Student: Which surface of the target does this nanobody cover? The target is a plasmid stabilization system protein from Bacteroidota.

Its sequence is: MNCLKSQIDQFGMDKKVILSSVATKDLQDSHQWYEDRSEGLGVRFVDVINKTIEFILLNPEGYPEKSPPYREIALEKFPYLIIYEFDKANNIVYILHIFHTKRNPKQKYKRK

The starting nanobody is: QWQLVESGGGLVQAGGSLRLSCTASGFTLSNSATGWYRQTAGNEREWVAFISSDGTTPYADSVKGRFTISRDNAKNTVYLQMNSLKPEDTAVYYCATVSLSLGGKSSWGQGTPVTVSS

Predicted starting complex, target first:
Amino acid sequence: MNCLKSQIDQFGMDKKVILSSVATKDLQDSHQWYEDRSEGLGVRFVDVINKTIEFILLNPEGYPEKSPPYREIALEKFPYLIIYEFDKANNIVYILHIFHTKRNPKQKYKRK
Amino acid sequence: QWQLVESGGGLVQAGGSLRLSCTASGFTLSNSATGWYRQTAGNEREWVAFISSDGTTPYADSVKGRFTISRDNAKNTVYLQMNSLKPEDTAVYYCATVSLSLGGKSSWGQGTPVTVSS
């Protein structure tokens, strides 16, 4: 979770990643939950999160916009979605939630 | 100076092969994710293949089974092996990279043109 930094493009604006306070807490809670179940599983979860954010940054408009302006992408092997928004004008990816798919879908887009 | 350079493009007949290279200088690709993209005149760049920092390689449907992306960390280079080329693969090919562990750096190269003749 501490690997999320802005990007610099010499031919355009830097691409930046910002986690909401909700997404930060989601990540911390899920990491701890998995680590409590099996040593090292929380680390694997975070690795998949980082890989998924890499794919978002490489193609921020390439994933389903299920509730505009918000997009989602599923994690490999874990029952979570990353809910995000791409601000194209400023070249910023906002990570809103790291959302467990068994939770109430109405909570996908809560900012608190 | 931080730089990303594409190479390996050229003229090839349909059914042929090319290997494109994306080489970084001024930073390392070893903990980076890299993508190959292509663009025809008058169109937006389209995604072709990605390689994540952990080596996961998704492909666009139009190139699955024909193109392979790989990374050689010792040479600081990402390759796109393009086999069974079709005239529809004619485009300028670009690479870009992102690195979460190195402060989120990315770059677009100048591009390398590929022409596939029928």

Tutor: It covers one face of a helix, from target Asn50 to Leu58, and parts of nearby loops. The binder's CDR2 loop meets Lys51, Glu54 and Phe55, its CDR1 rests on Glu54, and its CDR3 lies along Asn50, Ile53, Glu54, Leu57 and Leu58. Numbering is sequential along each chain, with no antibody scheme. Every structure and every effect on binding here comes from computation rather than measurement.

Student: What happens when a candidate changes binder serine 101 to glutamate?

Tutor: It gives a predicted loss. Neither residue at this CDR3 position holds a contact with the target, and binder Ser106 even gains a backbone hydrogen bond with target Met13, so the contacts leave the loss unexplained.

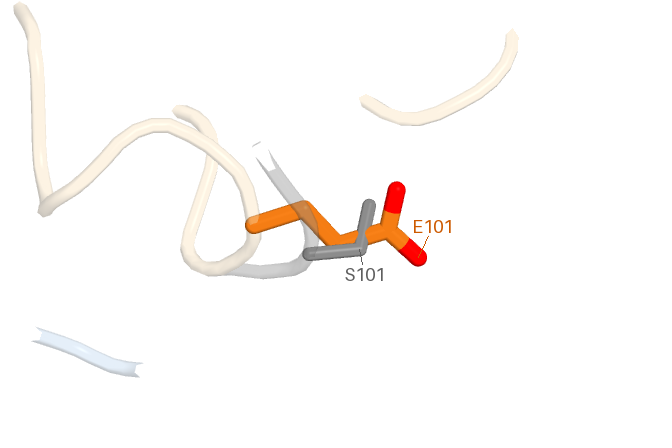
Serine 101 to glutamate, with the old side chain gray and the new one orange; target residues, blue in close-ups, are too distant to appear. The close-ups each come from a single predicted structure, whose polar contacts are dashed; a bond that most other predictions lack is treated as absent in the text.

Student: What about its neighbor, leucine 100 to tyrosine?

Tutor: That is predicted to impair binding severely. Leucine sits against target Asn50, Ile53 and Glu54, whereas with tyrosine the nanobody cannot be placed reliably. The ring may be too bulky for this spot.

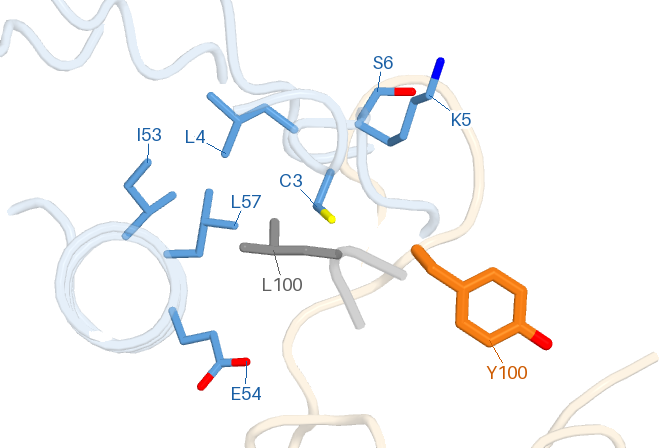
Leucine 100 to tyrosine, overlaid on the earlier pose beside target Ile53, Glu54 and Leu57.

Student: And leucine 100 to phenylalanine?

Tutor: Again there is a large predicted loss, with no trustworthy binding arrangement. Phenylalanine lacks tyrosine's hydroxyl, which suggests that the rigid ring itself is the difficulty.

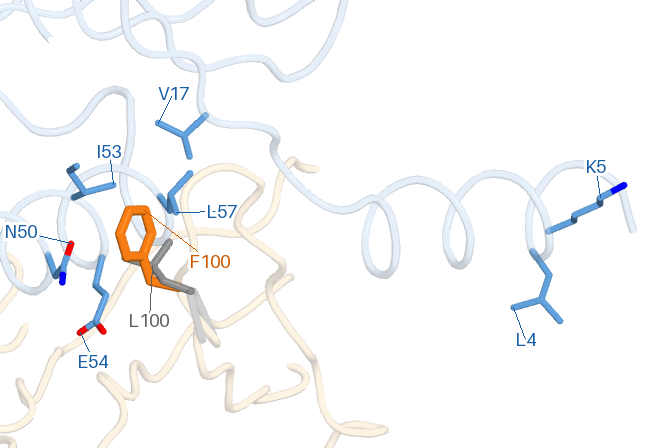
Leucine 100 to phenylalanine, with target Asn50, Ile53 and Glu54.

Student: How does leucine 100 to arginine fare?

Tutor: It too is predicted to impair binding greatly, and leaves the pose uncertain. Arginine is flexible but long and charged. All three replacements point to a site that prefers a compact, branched, nonpolar side chain.

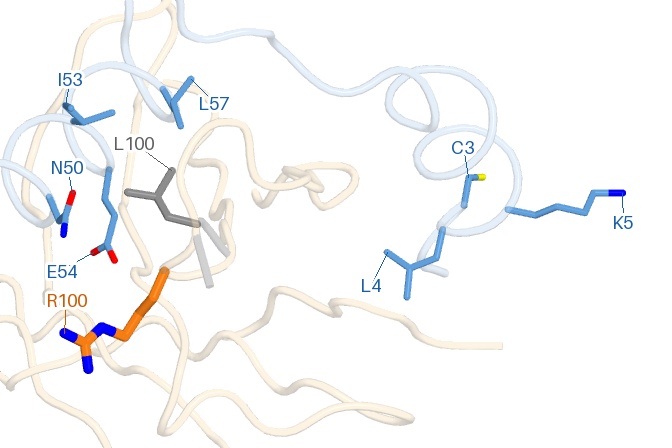
Leucine 100 to arginine, with target Asn50, Ile53 and Glu54.

Student: Further along CDR3, what does lysine 105 to arginine do?

Tutor: Predicted binding is essentially unchanged. Lysine has no lasting partner, while arginine keeps the positive charge and leans against target Asp14, apparently adding little. The starting nanobody remains the best design so far.

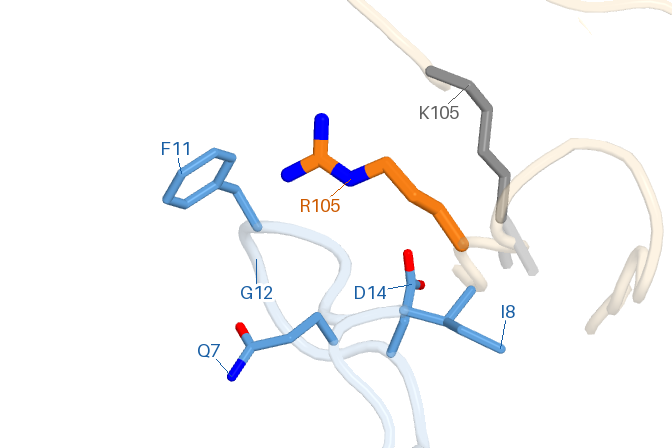
Lysine 105 to arginine, near target Phe11 and Asp14.

Student: In CDR2, what about phenylalanine 50 to methionine?

Tutor: This is a predicted gain, and the candidate becomes the best design so far. Phenylalanine touches target Phe55, Leu58 and Asn59; methionine keeps the first two. The nanobody shifts, and its Trp108 leaves target Phe11. A flexible nonpolar chain may adapt to this hydrophobic patch better than a ring.

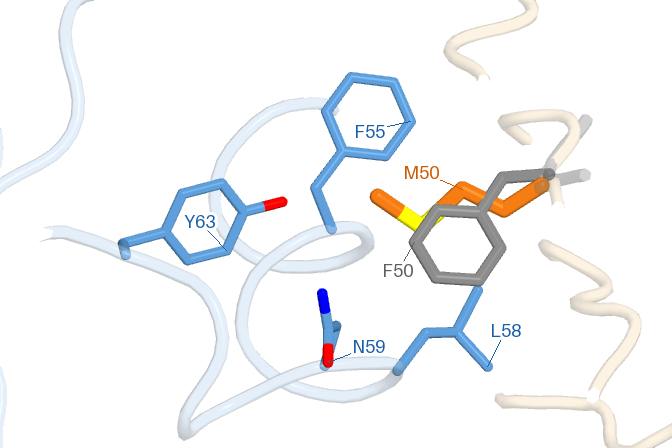
Phenylalanine 50 to methionine, with target Phe55, Leu58 and Asn59.

Student: With Met50 in place, what comes of lysine 105 to threonine?

Tutor: A large predicted loss. Lysine now only grazes target Asp14. Threonine hydrogen-bonds with the backbones of target Asp14 and Lys15 and rests against Lys15 and Leu57, while the nanobody moves. These added contacts do not explain the loss, though the new position may fit less well overall.

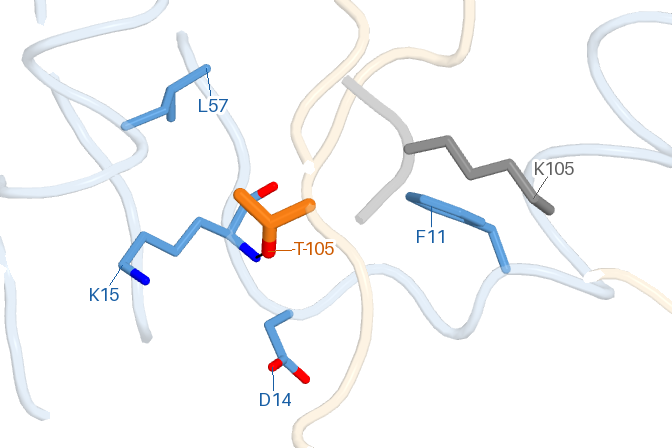
Lysine 105 to threonine, with the old binder overlaid on the new pose, near target Asp14, Lys15 and Leu57.

Student: And glycine 103 to aspartate, in the same loop?

Tutor: The change is predicted to impair binding sharply. Glycine brushes target Lys15, and with aspartate no dependable pose emerges. A charged side chain might crowd the loop or restrict a bend that glycine allows.

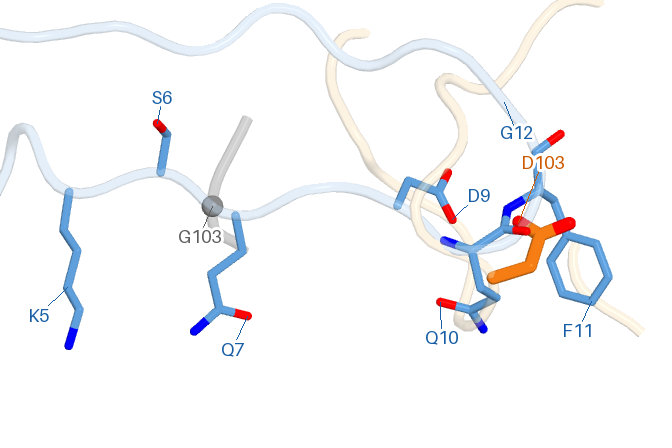
Glycine 103 to aspartate, overlaid on the earlier pose near target Gln7, Asp9 and Phe11.

Student: What about glycine 103 to glutamine?

Tutor: That brings a predicted loss, smaller than with aspartate. Glutamine makes the same faint contact with target Lys15 as glycine. Perhaps having a side chain here is costly, and a negative one more so.

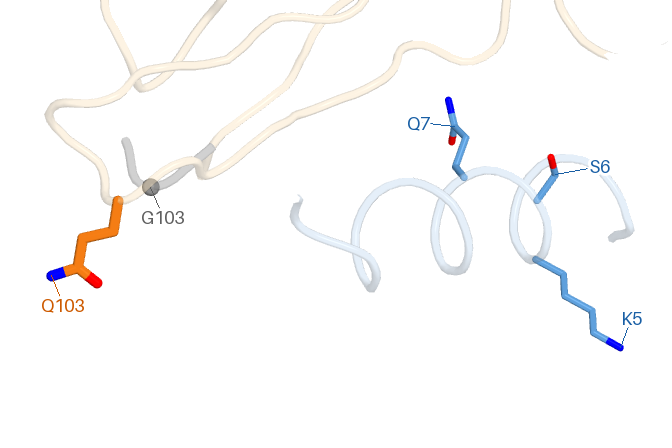
Glycine 103 to glutamine, near target Lys5, Ser6 and Gln7.

Student: Back in CDR2, how does threonine 56 to tyrosine do?

Tutor: The predicted loss is large. Threonine hydrogen-bonds to target Lys51 and nestles against it and Phe55. Tyrosine keeps Phe55 and reaches Glu76 but gives up Lys51, and binder Ser53 and Ser106 each lose a backbone hydrogen bond. A small hydroxyl-bearing residue seems better sized for that lysine.

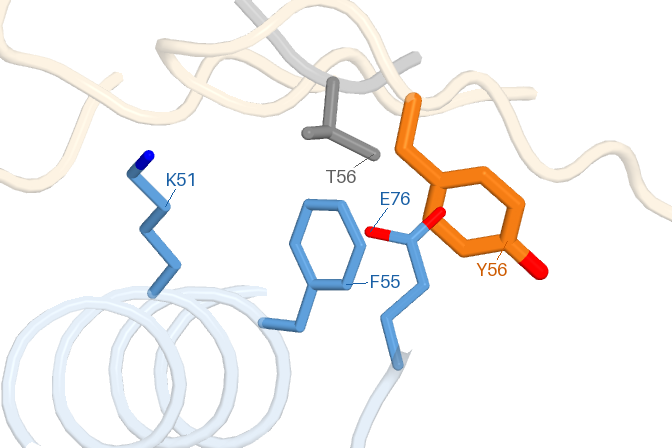
Threonine 56 to tyrosine, with target Lys51, Phe55 and Glu76.

Student: What follows from glycine 104 to asparagine, in CDR3?

Tutor: It is predicted to impair binding. Glycine skims target Asp14 and Lys15; asparagine adds only equally light touches on Met13 and Leu57, and the nanobody repositions. Glycine's backbone freedom may matter here too.

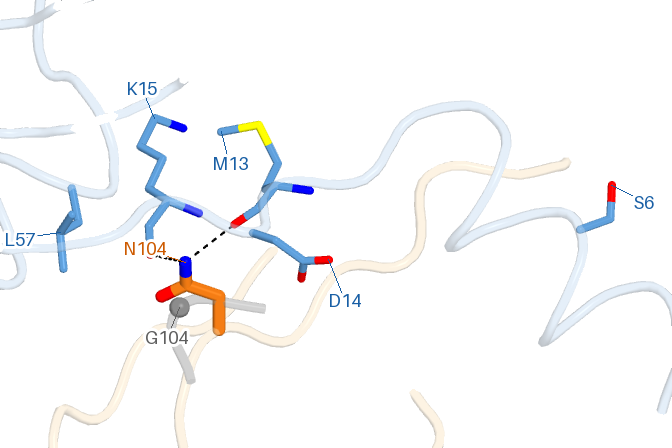
Glycine 104 to asparagine, with target Met13, Asp14, Lys15 and Leu57.

Student: And serine 106 to asparagine?

Tutor: This candidate shows a predicted loss. The serine's backbone hydrogen-bonds to target Asp14, whereas asparagine merely grazes Phe11. It appears to surrender an interaction without supplying a useful replacement.

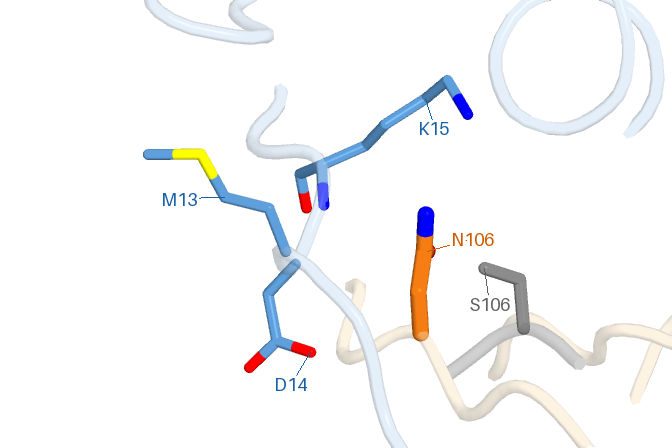
Serine 106 to asparagine, near target Met13, Asp14 and Lys15.

Student: What does proline 58 to glutamine do in the binder's CDR2?

Tutor: It is predicted to improve binding, and joins Met50 in the best design so far. Glutamine preserves proline's contact with target Phe55 and adds a hydrogen bond to Tyr63, so its longer reach and polar tip plausibly help. Elsewhere, binder Ala33 gains contact with target Leu58, binder Met50 with target Asn59, and binder Gly104 forms a backbone hydrogen bond with target Lys15.

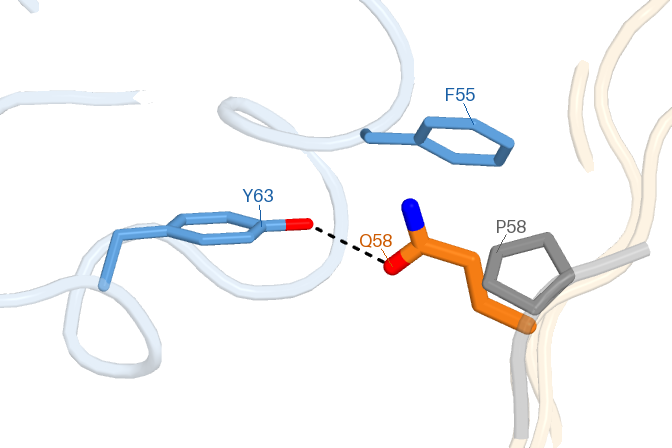
Proline 58 to glutamine, with target Phe55 and Tyr63.

Student: On that design, what about serine 106 to leucine?

Tutor: The result is a predicted gain, and the change is carried forward. The hydrogen bond to target Asp14 disappears, as with asparagine, but leucine settles against target Leu58, and that nonpolar contact probably compensates. The loop's backbone bonding also moves: binder Gly103 pairs with target Lys16, while binder Gly104 releases target Lys15.

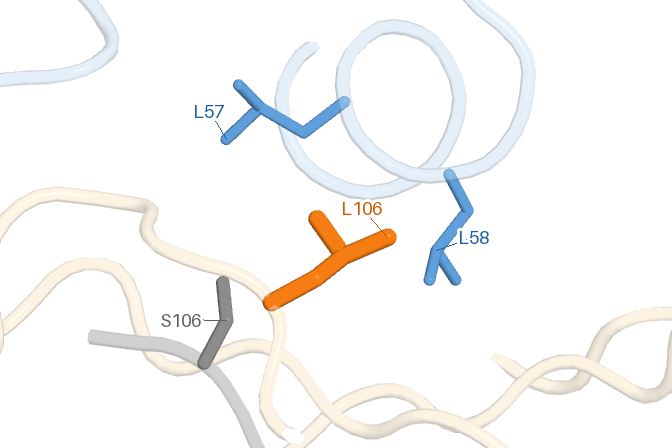
Serine 106 to leucine, with the old binder overlaid on the new pose, beside target Leu57 and Leu58.

Student: How does serine 101 to glutamate behave in this new setting?

Tutor: Predicted binding stays about level, so serine is retained. Neither residue engages the target steadily. Since the same change was a predicted loss earlier, its effect seems to depend on the surrounding sequence.

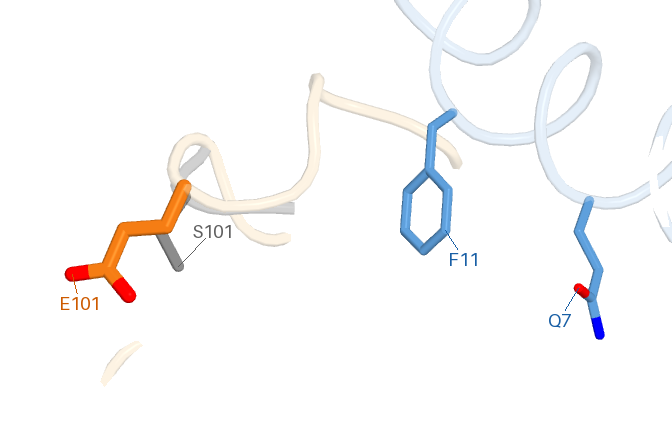
Serine 101 to glutamate, near target Gln7 and Phe11.

Student: And serine 52 to glutamine, in CDR2?

Tutor: That is predicted to impair binding severely. Serine fits against target Lys51 and Phe55, and with glutamine the complex has no reliable arrangement. There is probably too little room for the longer chain.

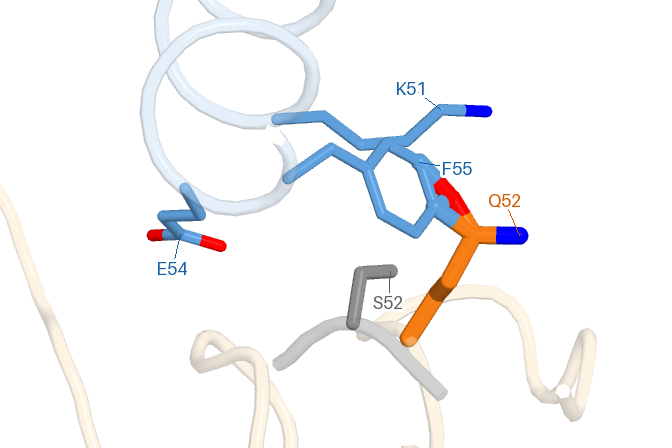
Serine 52 to glutamine, with target Lys51, Glu54 and Phe55.

Student: In CDR1, what about alanine 33 to leucine?

Tutor: It produces a large predicted loss. Alanine's methyl group lies against target Glu54, while leucine leaves the nanobody's placement in doubt. The extra bulk may hold it away from the helix.

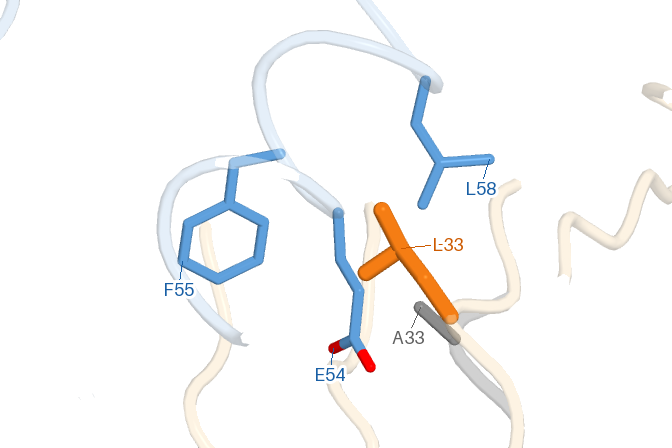
Alanine 33 to leucine, overlaid on the earlier pose beside target Glu54, Phe55 and Leu58.

Student: What happens with serine 101 to arginine?

Tutor: There is no clear predicted difference, and serine stays. Arginine likewise finds no steady partner, though the nanobody shifts. Binder Ala33 and Ser53 lose their contacts with target Glu54, and binder Asp54 nears the like-charged target Glu76. New packing may offset this, with binder Val98 on target Glu54 and binder Tyr37 on target Leu58.

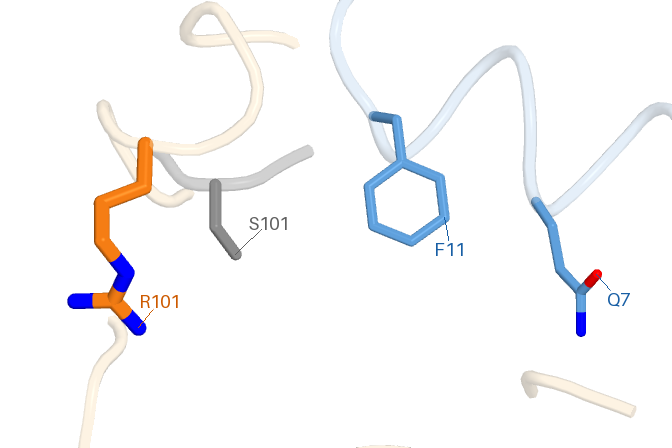
Serine 101 to arginine, near target Gln7 and Phe11.

Student: Which design is best overall?

Tutor: The one combining phenylalanine 50 to methionine, proline 58 to glutamine and serine 106 to leucine. It shows a large predicted gain over the start, with a confidently modelled interface.

Its sequence is: QWQLVESGGGLVQAGGSLRLSCTASGFTLSNSATGWYRQTAGNEREWVAMISSDGTTQYADSVKGRFTISRDNAKNTVYLQMNSLKPEDTAVYYCATVSLSLGGKLSWGQGTPVTVSS

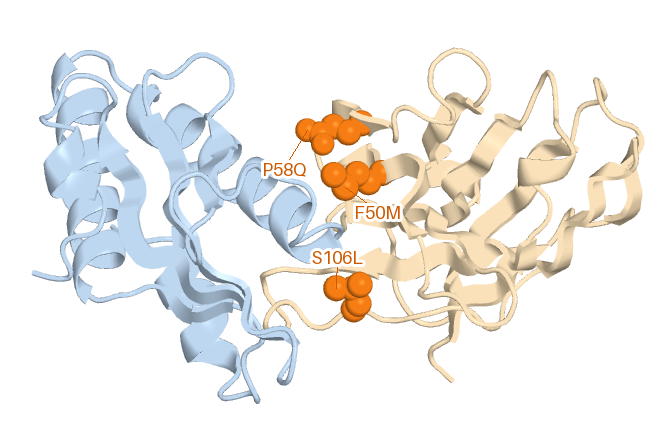
The whole final complex, target pale blue and binder pale orange, with side chains that differ from the start as orange spheres.

Student: So what does this target want from a binder?

Tutor: The predictions favor nonpolar, nonaromatic side chains along the helix: binder Leu100 against target Ile53 and its neighbors, Met50 against target Phe55 and Leu58, and Leu106 also against Leu58. They favor polar partners around that patch, with binder Thr56 bonding to target Lys51 and binder Gln58 to target Tyr63. Binder Asp54 adds a salt bridge to target Lys51, and binder Tyr37 a hydrogen bond to the backbone of target Leu58, though no candidate tests either.

They also favor keeping the binder small at Ala33, Ser52, Gly103 and Gly104. They argue against rings or arginine at 100, tyrosine at 56, threonine at 105 and asparagine at 106, and show no benefit from a charge at 101.